The target is an AraC effector-binding domain-containing protein from Paenibacillus.

Target sequence: MNETMTHMPSTVLTGVSIRTSNLRESGPEAQIPLLWERYFAGGLQQQPGLKNPHVLYALYTDYESDVNGDYTLLLGHEVEPRLAGETSLNTAATATTPDAAYIKFTSKRGPVQRVVPELWQDIWAYFQNSDAERAYTGDFERYDLRGFDPADAVVDIFVAVKEKH

Starting minibinder sequence: MKSFEERFKELREEAKKAETFEEVLDIIDKGIEVLLDDDFEASEEEFEELADFLKRKHQLPFNPLFYLAMYKAKRRQ

Backbone model:
Amino acid sequence: MNETMTHMPSTVLTGVSIRTSNLRESGPEAQIPLLWERYFAGGLQQQPGLKNPHVLYALYTDYESDVNGDYTLLLGHEVEPRLAGETSLNTAATATTPDAAYIKFTSKRGPVQRVVPELWQDIWAYFQNSDAERAYTGDFERYDLRGFDPADAVVDIFVAVKEKH
Amino acid sequence: MKSFEERFKELREEAKKAETFEEVLDIIDKGIEVLLDDDFEASEEEFEELADFLKRKHQLPFNPLFYLAMYKAKRRQ
Repeated sequence: MNETMTHMPSTVLTGVSIRTSNLRESGPEAQIPLLWERYFAGGLQQQPGLKNPHVLYALYTDYESDVNGDYTLLLGHEVEPRLAGETSLNTAATATTPDAAYIKFTSKRGPVQRVVPELWQDIWAYFQNSDAERAYTGDFERYDLRGFDPADAVVDIFVAVKEKH
Repeated sequence: MKSFEERFKELREEAKKAETFEEVLDIIDKGIEVLLDDDFEASEEEFEELADFLKRKHQLPFNPLFYLAMYKAKRRQ
């Protein structure tokens, strides 16, 4: 795991989204796997008007409280702000990443089913042992789809943090 | 040599014995390998059952099934 503090401007995303909770996702009515299937089946990467269409975002936002409450997950791509809501996809949703300070965490290279869960576990351990505080304003996974191989990937996770003075 | 049914039967036995996060990830990796080595569509339900068991038993903070979607998408390319 590598981590770097960075400031990121807001990014407007269009894609597919759900409202869920970790409690719901632990049970038989889990929705996140279905959202990923909708993303791929919908051809969202090929829709017109995207900026940087090779970059996929999995944005966790609209937290009710912390990870224990409801949140929104959006899978999507950057779009010009003035084109938000003009996509041709019937199920398109729009969300915006926070203009905030983040810690950027980069996974090891390997299968996504290994390196992404390992990265989240390391992130949780990091915040247990750090002065940094999560802001819970919006966090995202970032995938580079150019030549993407789920068996051999590197993924970035950006976690919003409270700024200190 | 082994059928996907036999390979998943072995993985389910490993899953009952698994105690660490690393062991769980190893089992998930092996399950994905079985899907990729054999008839993905015919064996997908076996992986889904394995993943559900692991998620409940170990209270995983993630669902292995959403990685399956990435592999399905890659196969279509």

The structures here are computed rather than measured, so every effect on binding is a prediction too.

Q: Is a binder carrying L25I and A69I likely to gain or lose affinity?

A: It is predicted to gain, and becomes the current lead. In binder helix 4, Ala69 touches target Trp36 and Phe40; the larger isoleucine also reaches Pro33 and Glu37. In helix 2, binder Ile25 keeps target Arg114 and Pro117 but gives up Glu118. Binder Glu44 also no longer sits near the like charge of target Glu37. Fuller packing at 69 is a plausible cause, but neither substitution is tested alone.

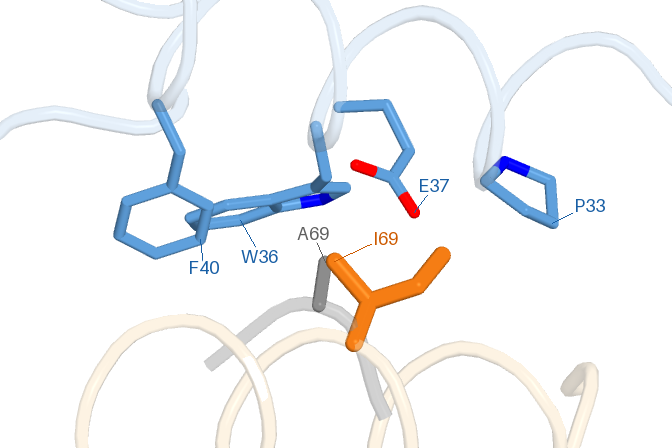
A69I beside target Pro33, Trp36, Glu37 and Phe40, with the old side chain gray, the new one orange and target residues blue. These views use one predicted model apiece and draw its polar contacts as dashes; a bond that most other predictions lack is treated as absent in the text.

Q: Would you expect Y71E to be favourable or unfavourable for binding?

A: Strongly unfavourable, by prediction. Binder Tyr71, in helix 4, lies against target Gln113, Pro150 and Ala151, hydrogen bonding to the first and to the backbone of the other two. With glutamate, the binder cannot be placed reliably. A shorter, charged side chain probably cannot replace the ring's packing.

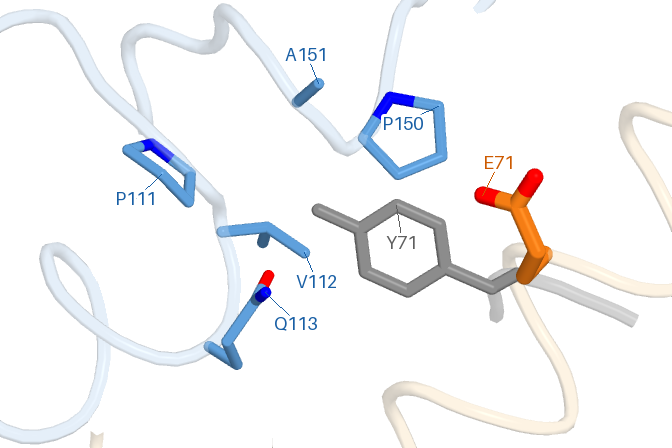
Y71E with target Gln113, Pro150 and Ala151.

Q: Do D26N and Y71Q together hurt or help predicted binding?

A: They hurt it badly, leaving no trustworthy bound structure. Asparagine removes the charge that binder Asp26 pairs with target Arg114, while glutamine offers hydrogen bonding at 71 but no ring to lay against target Pro150. Either loss could contribute.

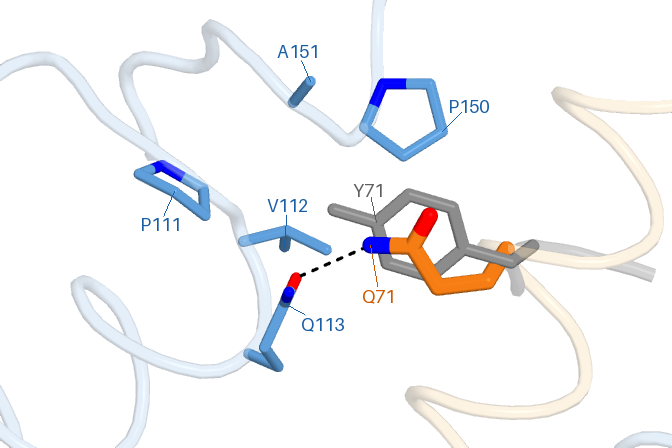
Y71Q near target Gln113, Pro150 and Ala151.

Q: What consequence does K72Y have for modelled binding?

A: It becomes much weaker. Binder Lys72, in helix 4, only grazes target Glu37 in the current lead, and tyrosine finds no lasting partner. Losing a positive charge near that glutamate may matter, but the small contact changes do not explain so large a drop.

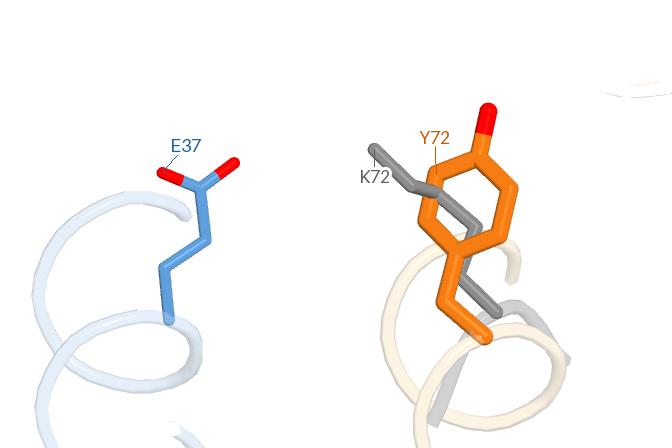
K72Y and target Glu37.

Q: Is the I28R mutant expected to bind the target worse?

A: Yes, far worse in the prediction. Binder Ile28, in helix 2, has only a glancing contact with target Gln113, yet the mutant has no dependable placement. A long, charged side chain may disturb local packing, though the contacts cannot establish this.

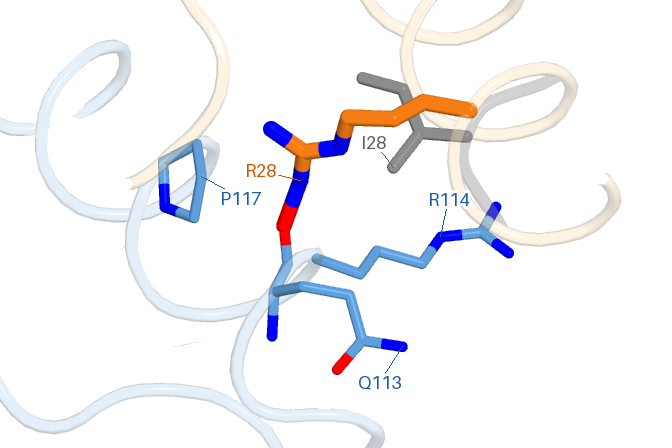
I28R with target Gln113, Arg114 and Pro117.

Q: With D29E, I32L and Y71R, would you predict a stronger or weaker binder?

A: Much weaker, as computed, with no convincing bound arrangement. Binder Asp29, Ile32 and Tyr71 all meet target Gln113, and Asp29 also forms a salt bridge with target Arg114. Two substitutions are conservative, so losing the tyrosine is the natural suspect, although their effects cannot be separated.

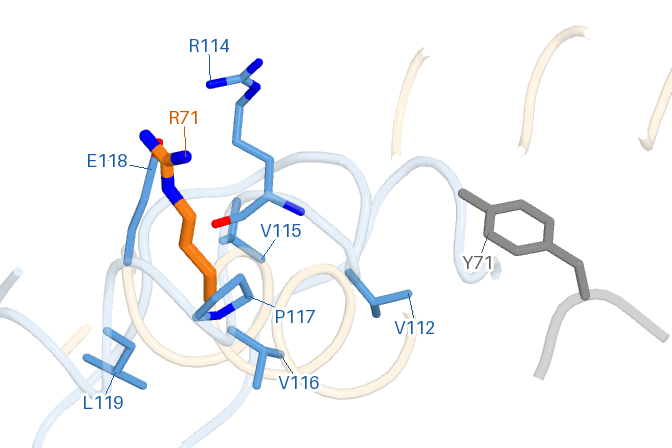
Y71R, with the mutant laid onto the earlier design's pose, and target Val112, Arg114 and Pro117.

Q: Is the mutant with F21L and Y71I likely to gain or lose affinity?

A: It is predicted to lose a great deal, and its position on the target is uncertain. Binder Phe21 rests on target Pro117 and Gln121, and binder Tyr71 on the patch around target Pro150. Both replacements are hydrophobic, which suggests that greasiness alone is insufficient at one or both sites.

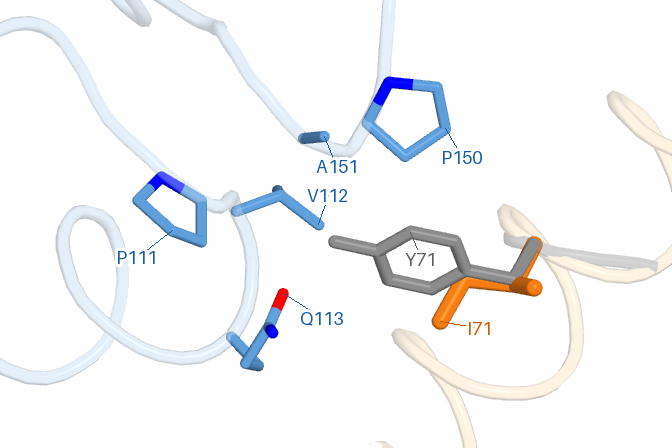
Y71I beside target Gln113, Pro150 and Ala151.

Q: Should I32S, F66W and Y71N together be favourable or unfavourable for predicted binding?

A: Very unfavourable, and no reliable complex emerges. Serine shortens binder Ile32, which touches target Gln113; tryptophan enlarges binder Phe66 beside target Trp36; and asparagine removes the ring at 71. The drop resembles those of the other Tyr71 mutants so far, but any of the three could contribute.

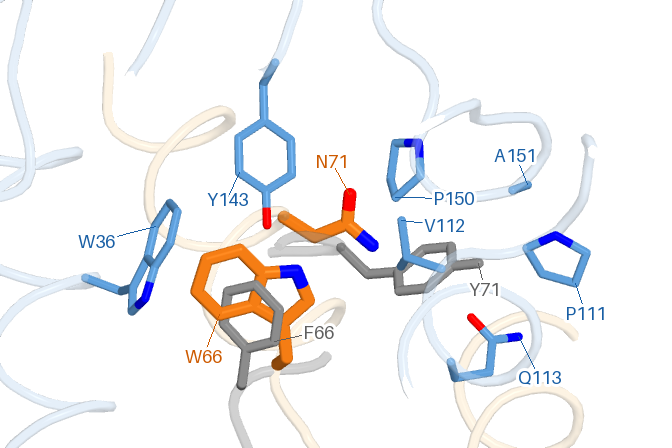
F66W and Y71N, with the mutant laid onto the earlier design's pose, and target Trp36, Gln113, Tyr143 and Pro150.

Q: Do E22R and Y71F hurt or help modelled binding?

A: They hurt it greatly. Binder Glu22, in helix 2, has no regular partner, whereas arginine forms a salt bridge with target Glu118. Phenylalanine preserves the packing at 71 but loses the hydrogen bonds, and binder Lys55 loses its bond to the backbone of target Glu25. A new salt bridge does not guarantee a better design.

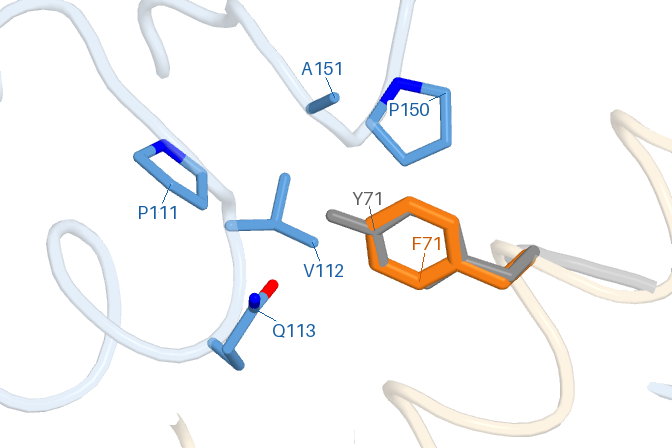
Y71F with target Gln113, Pro150 and Ala151.

Q: What do you expect K55E to do to binding?

A: Predicted binding becomes weaker. Binder Lys55, in helix 3, hydrogen bonds to the backbone of target Glu25 and touches target Ser26. Glutamate keeps only the Ser26 contact, probably because its carboxylate cannot donate a hydrogen bond to a backbone carbonyl.

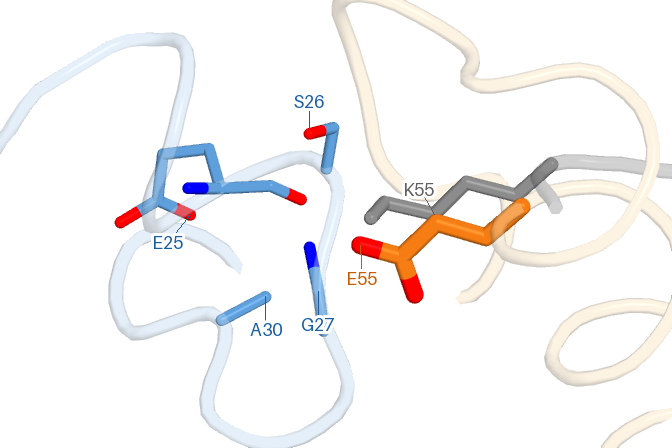
K55E near target Glu25, Ser26 and Gly27.

Q: Is the mutant with Y71F alone predicted to bind worse?

A: Yes, worse. The ring still lies against target Gln113, Pro150 and Ala151, but the hydrogen bonds vanish with the hydroxyl. The loss is milder than with Y71E, suggesting that ring and hydroxyl both contribute. It is also milder than when E22R accompanies it, so that arginine appears to carry its own cost.

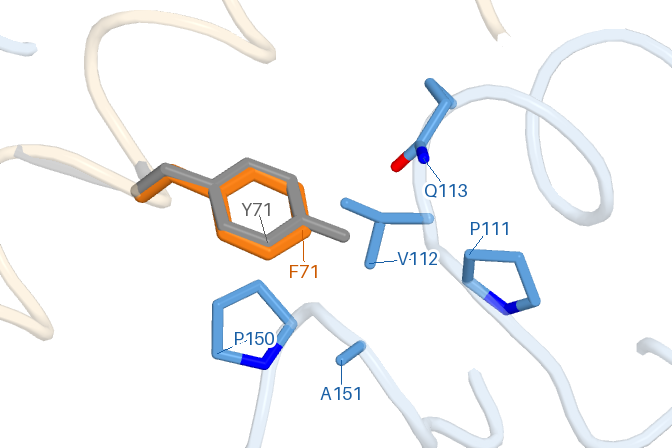
Y71F beside target Val112, Gln113, Pro150 and Ala151.

Q: With I25L, L65S and F66R, would you expect a stronger or weaker binder?

A: Stronger, by prediction, and this mutant becomes the current lead. Binder Phe66, in helix 4, simply leans on target Trp36. Arginine keeps that contact and reaches further into the target, touching Ile32, hydrogen bonding to Tyr60 and Tyr143, and forming a salt bridge with Glu141. Its hydrocarbon stem and charged tip seem well matched to this partly polar site.

Binder Ser65 retains the leucine's contact with target Pro33, while the restored Leu25 trades target Pro117 for Glu118. Arg66 is the most tempting explanation, but the gain belongs to the three together.

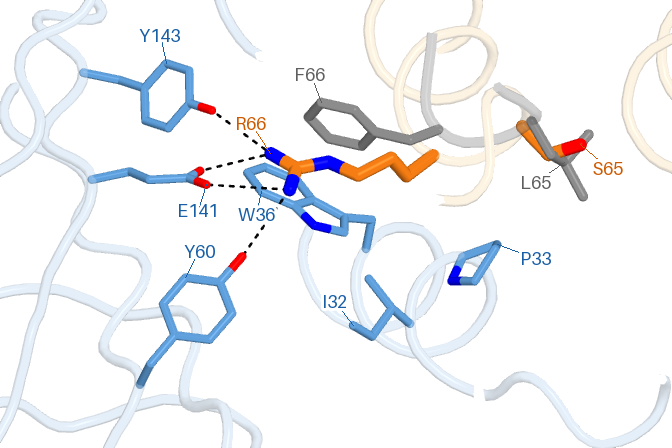
F66R and L65S with target Ile32, Pro33, Trp36, Tyr60, Glu141 and Tyr143.

Q: Is the K55S mutant likely to gain or lose affinity?

A: It is predicted to gain, and takes over as the current lead. Binder Lys55 bonds to the backbone of target Glu25 and Gly27. Serine keeps the Gly27 bond, nestles against target Ser26 and bonds to it through its own backbone. Nearby, binder Asp52, Leu60 and Pro61 pick up target Pro28, Ser26 and Asn22, respectively. A small side chain that, unlike glutamate, can donate a hydrogen bond may let this target loop settle closer.

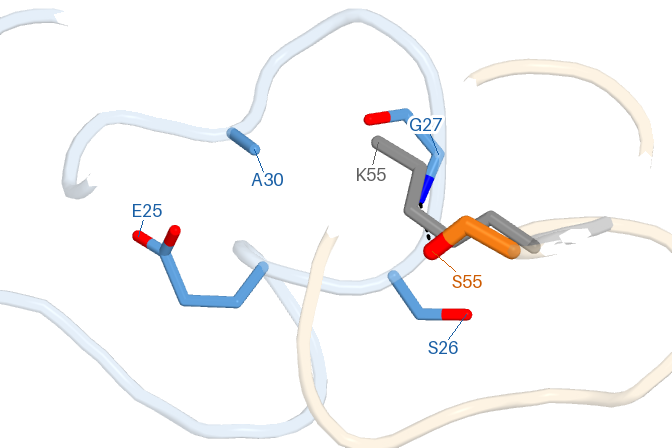
K55S beside target Glu25, Ser26, Gly27 and Ala30.

Q: Does F21S look favourable or unfavourable for predicted binding?

A: Neither; it looks neutral and is not kept. Binder Phe21, in helix 2, covers target Pro117 and Gln121, whereas serine hydrogen bonds to Gln121. The polar contact may make up for the lost packing.

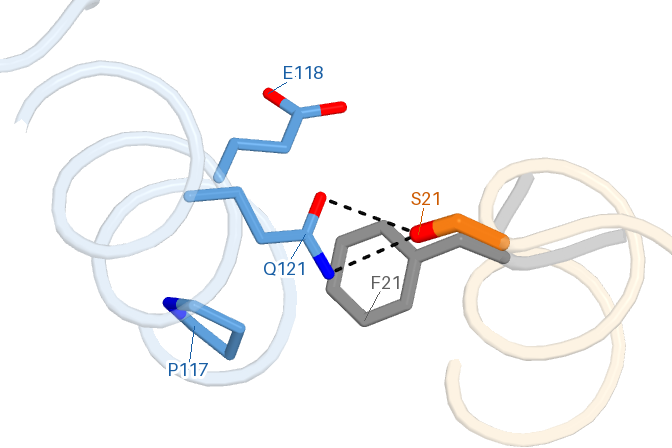
F21S with target Pro117, Glu118 and Gln121.

Q: Would you expect L60Y to hurt or help?

A: It hurts predicted binding. Binder Leu60, in a loop, bonds through its backbone to target Ser26, which tyrosine merely brushes. Binder Ser55 also loses its bonds to target Ser26 and Gly27, and binder Asp52 leaves target Pro28. The bulkier ring probably upsets the close fit along this loop.

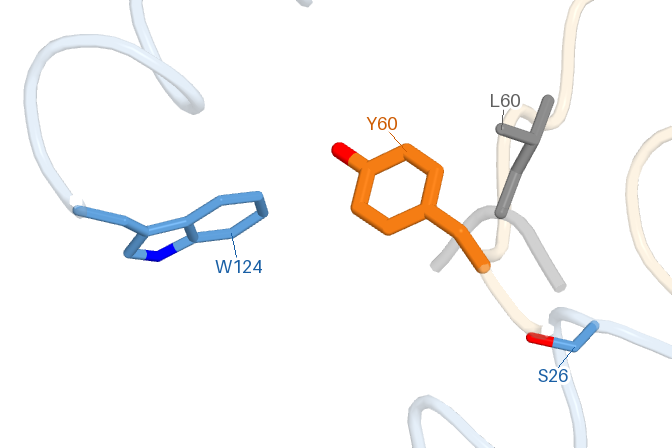
L60Y near target Ser26 and Trp124.

Q: What consequence do F4R and Q59K have for computed binding?

A: Essentially none, and the current lead stays. Binder position 4, in helix 1, makes no sustained target contact with either side chain, and loop position 59 only skims target Ser26 before and after. Neither new charge finds a partner on the target.

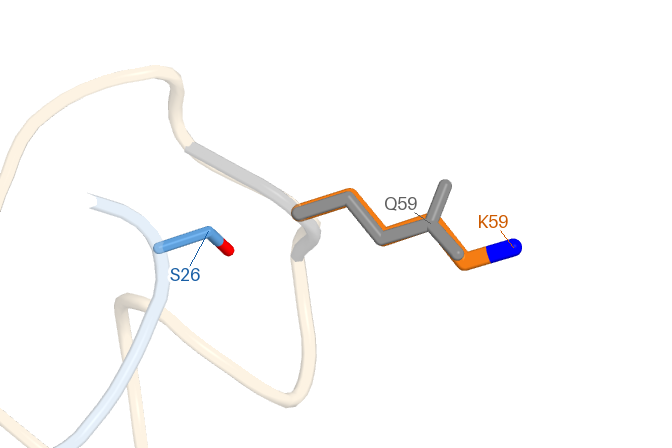
Q59K and target Ser26.

Q: Is the P61F mutant expected to bind worse?

A: No, about equally in the prediction, and it is not carried forward. Binder Pro61, in the loop, touches target Asn22 and Trp124; phenylalanine meets target Pro117, Trp120 and Trp124. Binder Leu60, however, loses its bond to target Ser26, which may cancel the added aromatic packing.

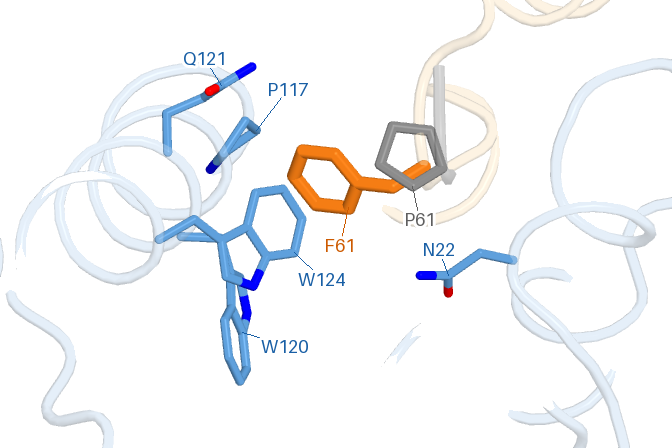
P61F with target Asn22, Pro117, Trp120 and Trp124.

Q: If D29G is made, would you predict a stronger or weaker binder?

A: Neither; the prediction is comparable, and the current lead stands. Binder Asp29, in helix 2, hydrogen bonds to target Gln113 and pairs with target Arg114, while glycine hardly reaches Gln113. The contacts do not explain this tolerance, though such polar bonds can gain little over bonds to water.

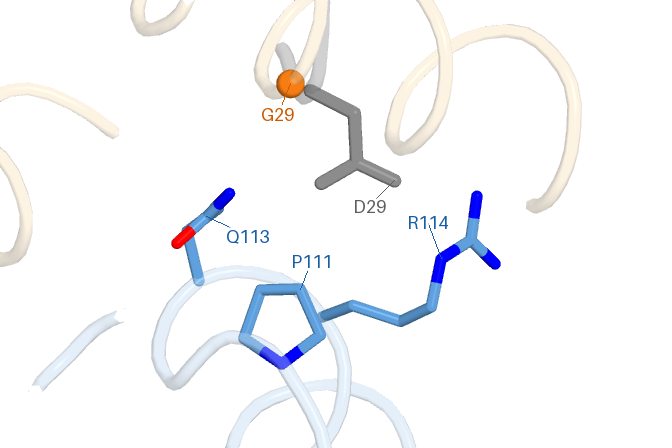
D29G beside target Pro111, Gln113 and Arg114.

The best design overall carries K55S, L65S, F66R and A69I, with position 25 back to leucine. It is predicted to be far better than the start, and its interface is modelled with confidence.

Final sequence: MKSFEERFKELREEAKKAETFEEVLDIIDKGIEVLLDDDFEASEEEFEELADFLSRKHQLPFNPSRYLIMYKAKRRQ

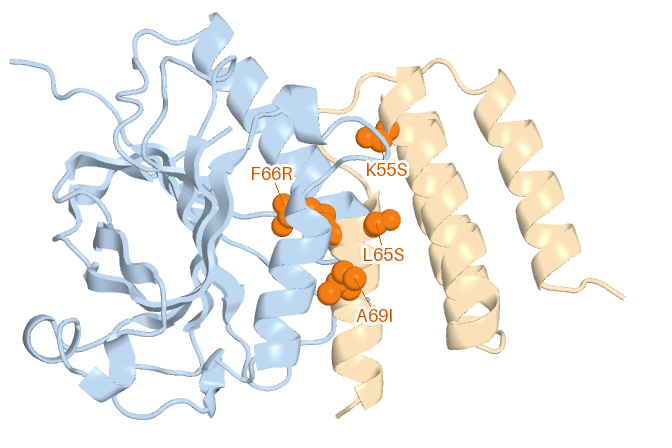
The final complex, with the target pale blue, the binder pale orange and side chains that differ from the start as orange spheres.

What, then, does this target want? The predictions favour an interface built around binder helix 4. Position 71 calls for tyrosine, whose ring and hydroxyl engage target Gln113 and Pro150; every mutant replacing it fares worse. Arginine at 66 reaches target Tyr60, Glu141 and Tyr143, and isoleucine at 69 covers target Trp36 and Phe40, although each succeeds alongside other substitutions. Binder Tyr67 and Met70 add hydrophobic packing around target Val112, but are never varied.

Beside target Ser26 and Gly27, the predictions favour a small hydrogen bond donor at binder position 55, and leucine over tyrosine at 60. Binder helix 2 lies along target Gln113, Arg114 and Pro117, and tolerates serine at 21 or glycine at 29. The modelled outcomes argue against glutamate at binder position 55, tyrosine at 72, and arginine at 28 and probably at 22.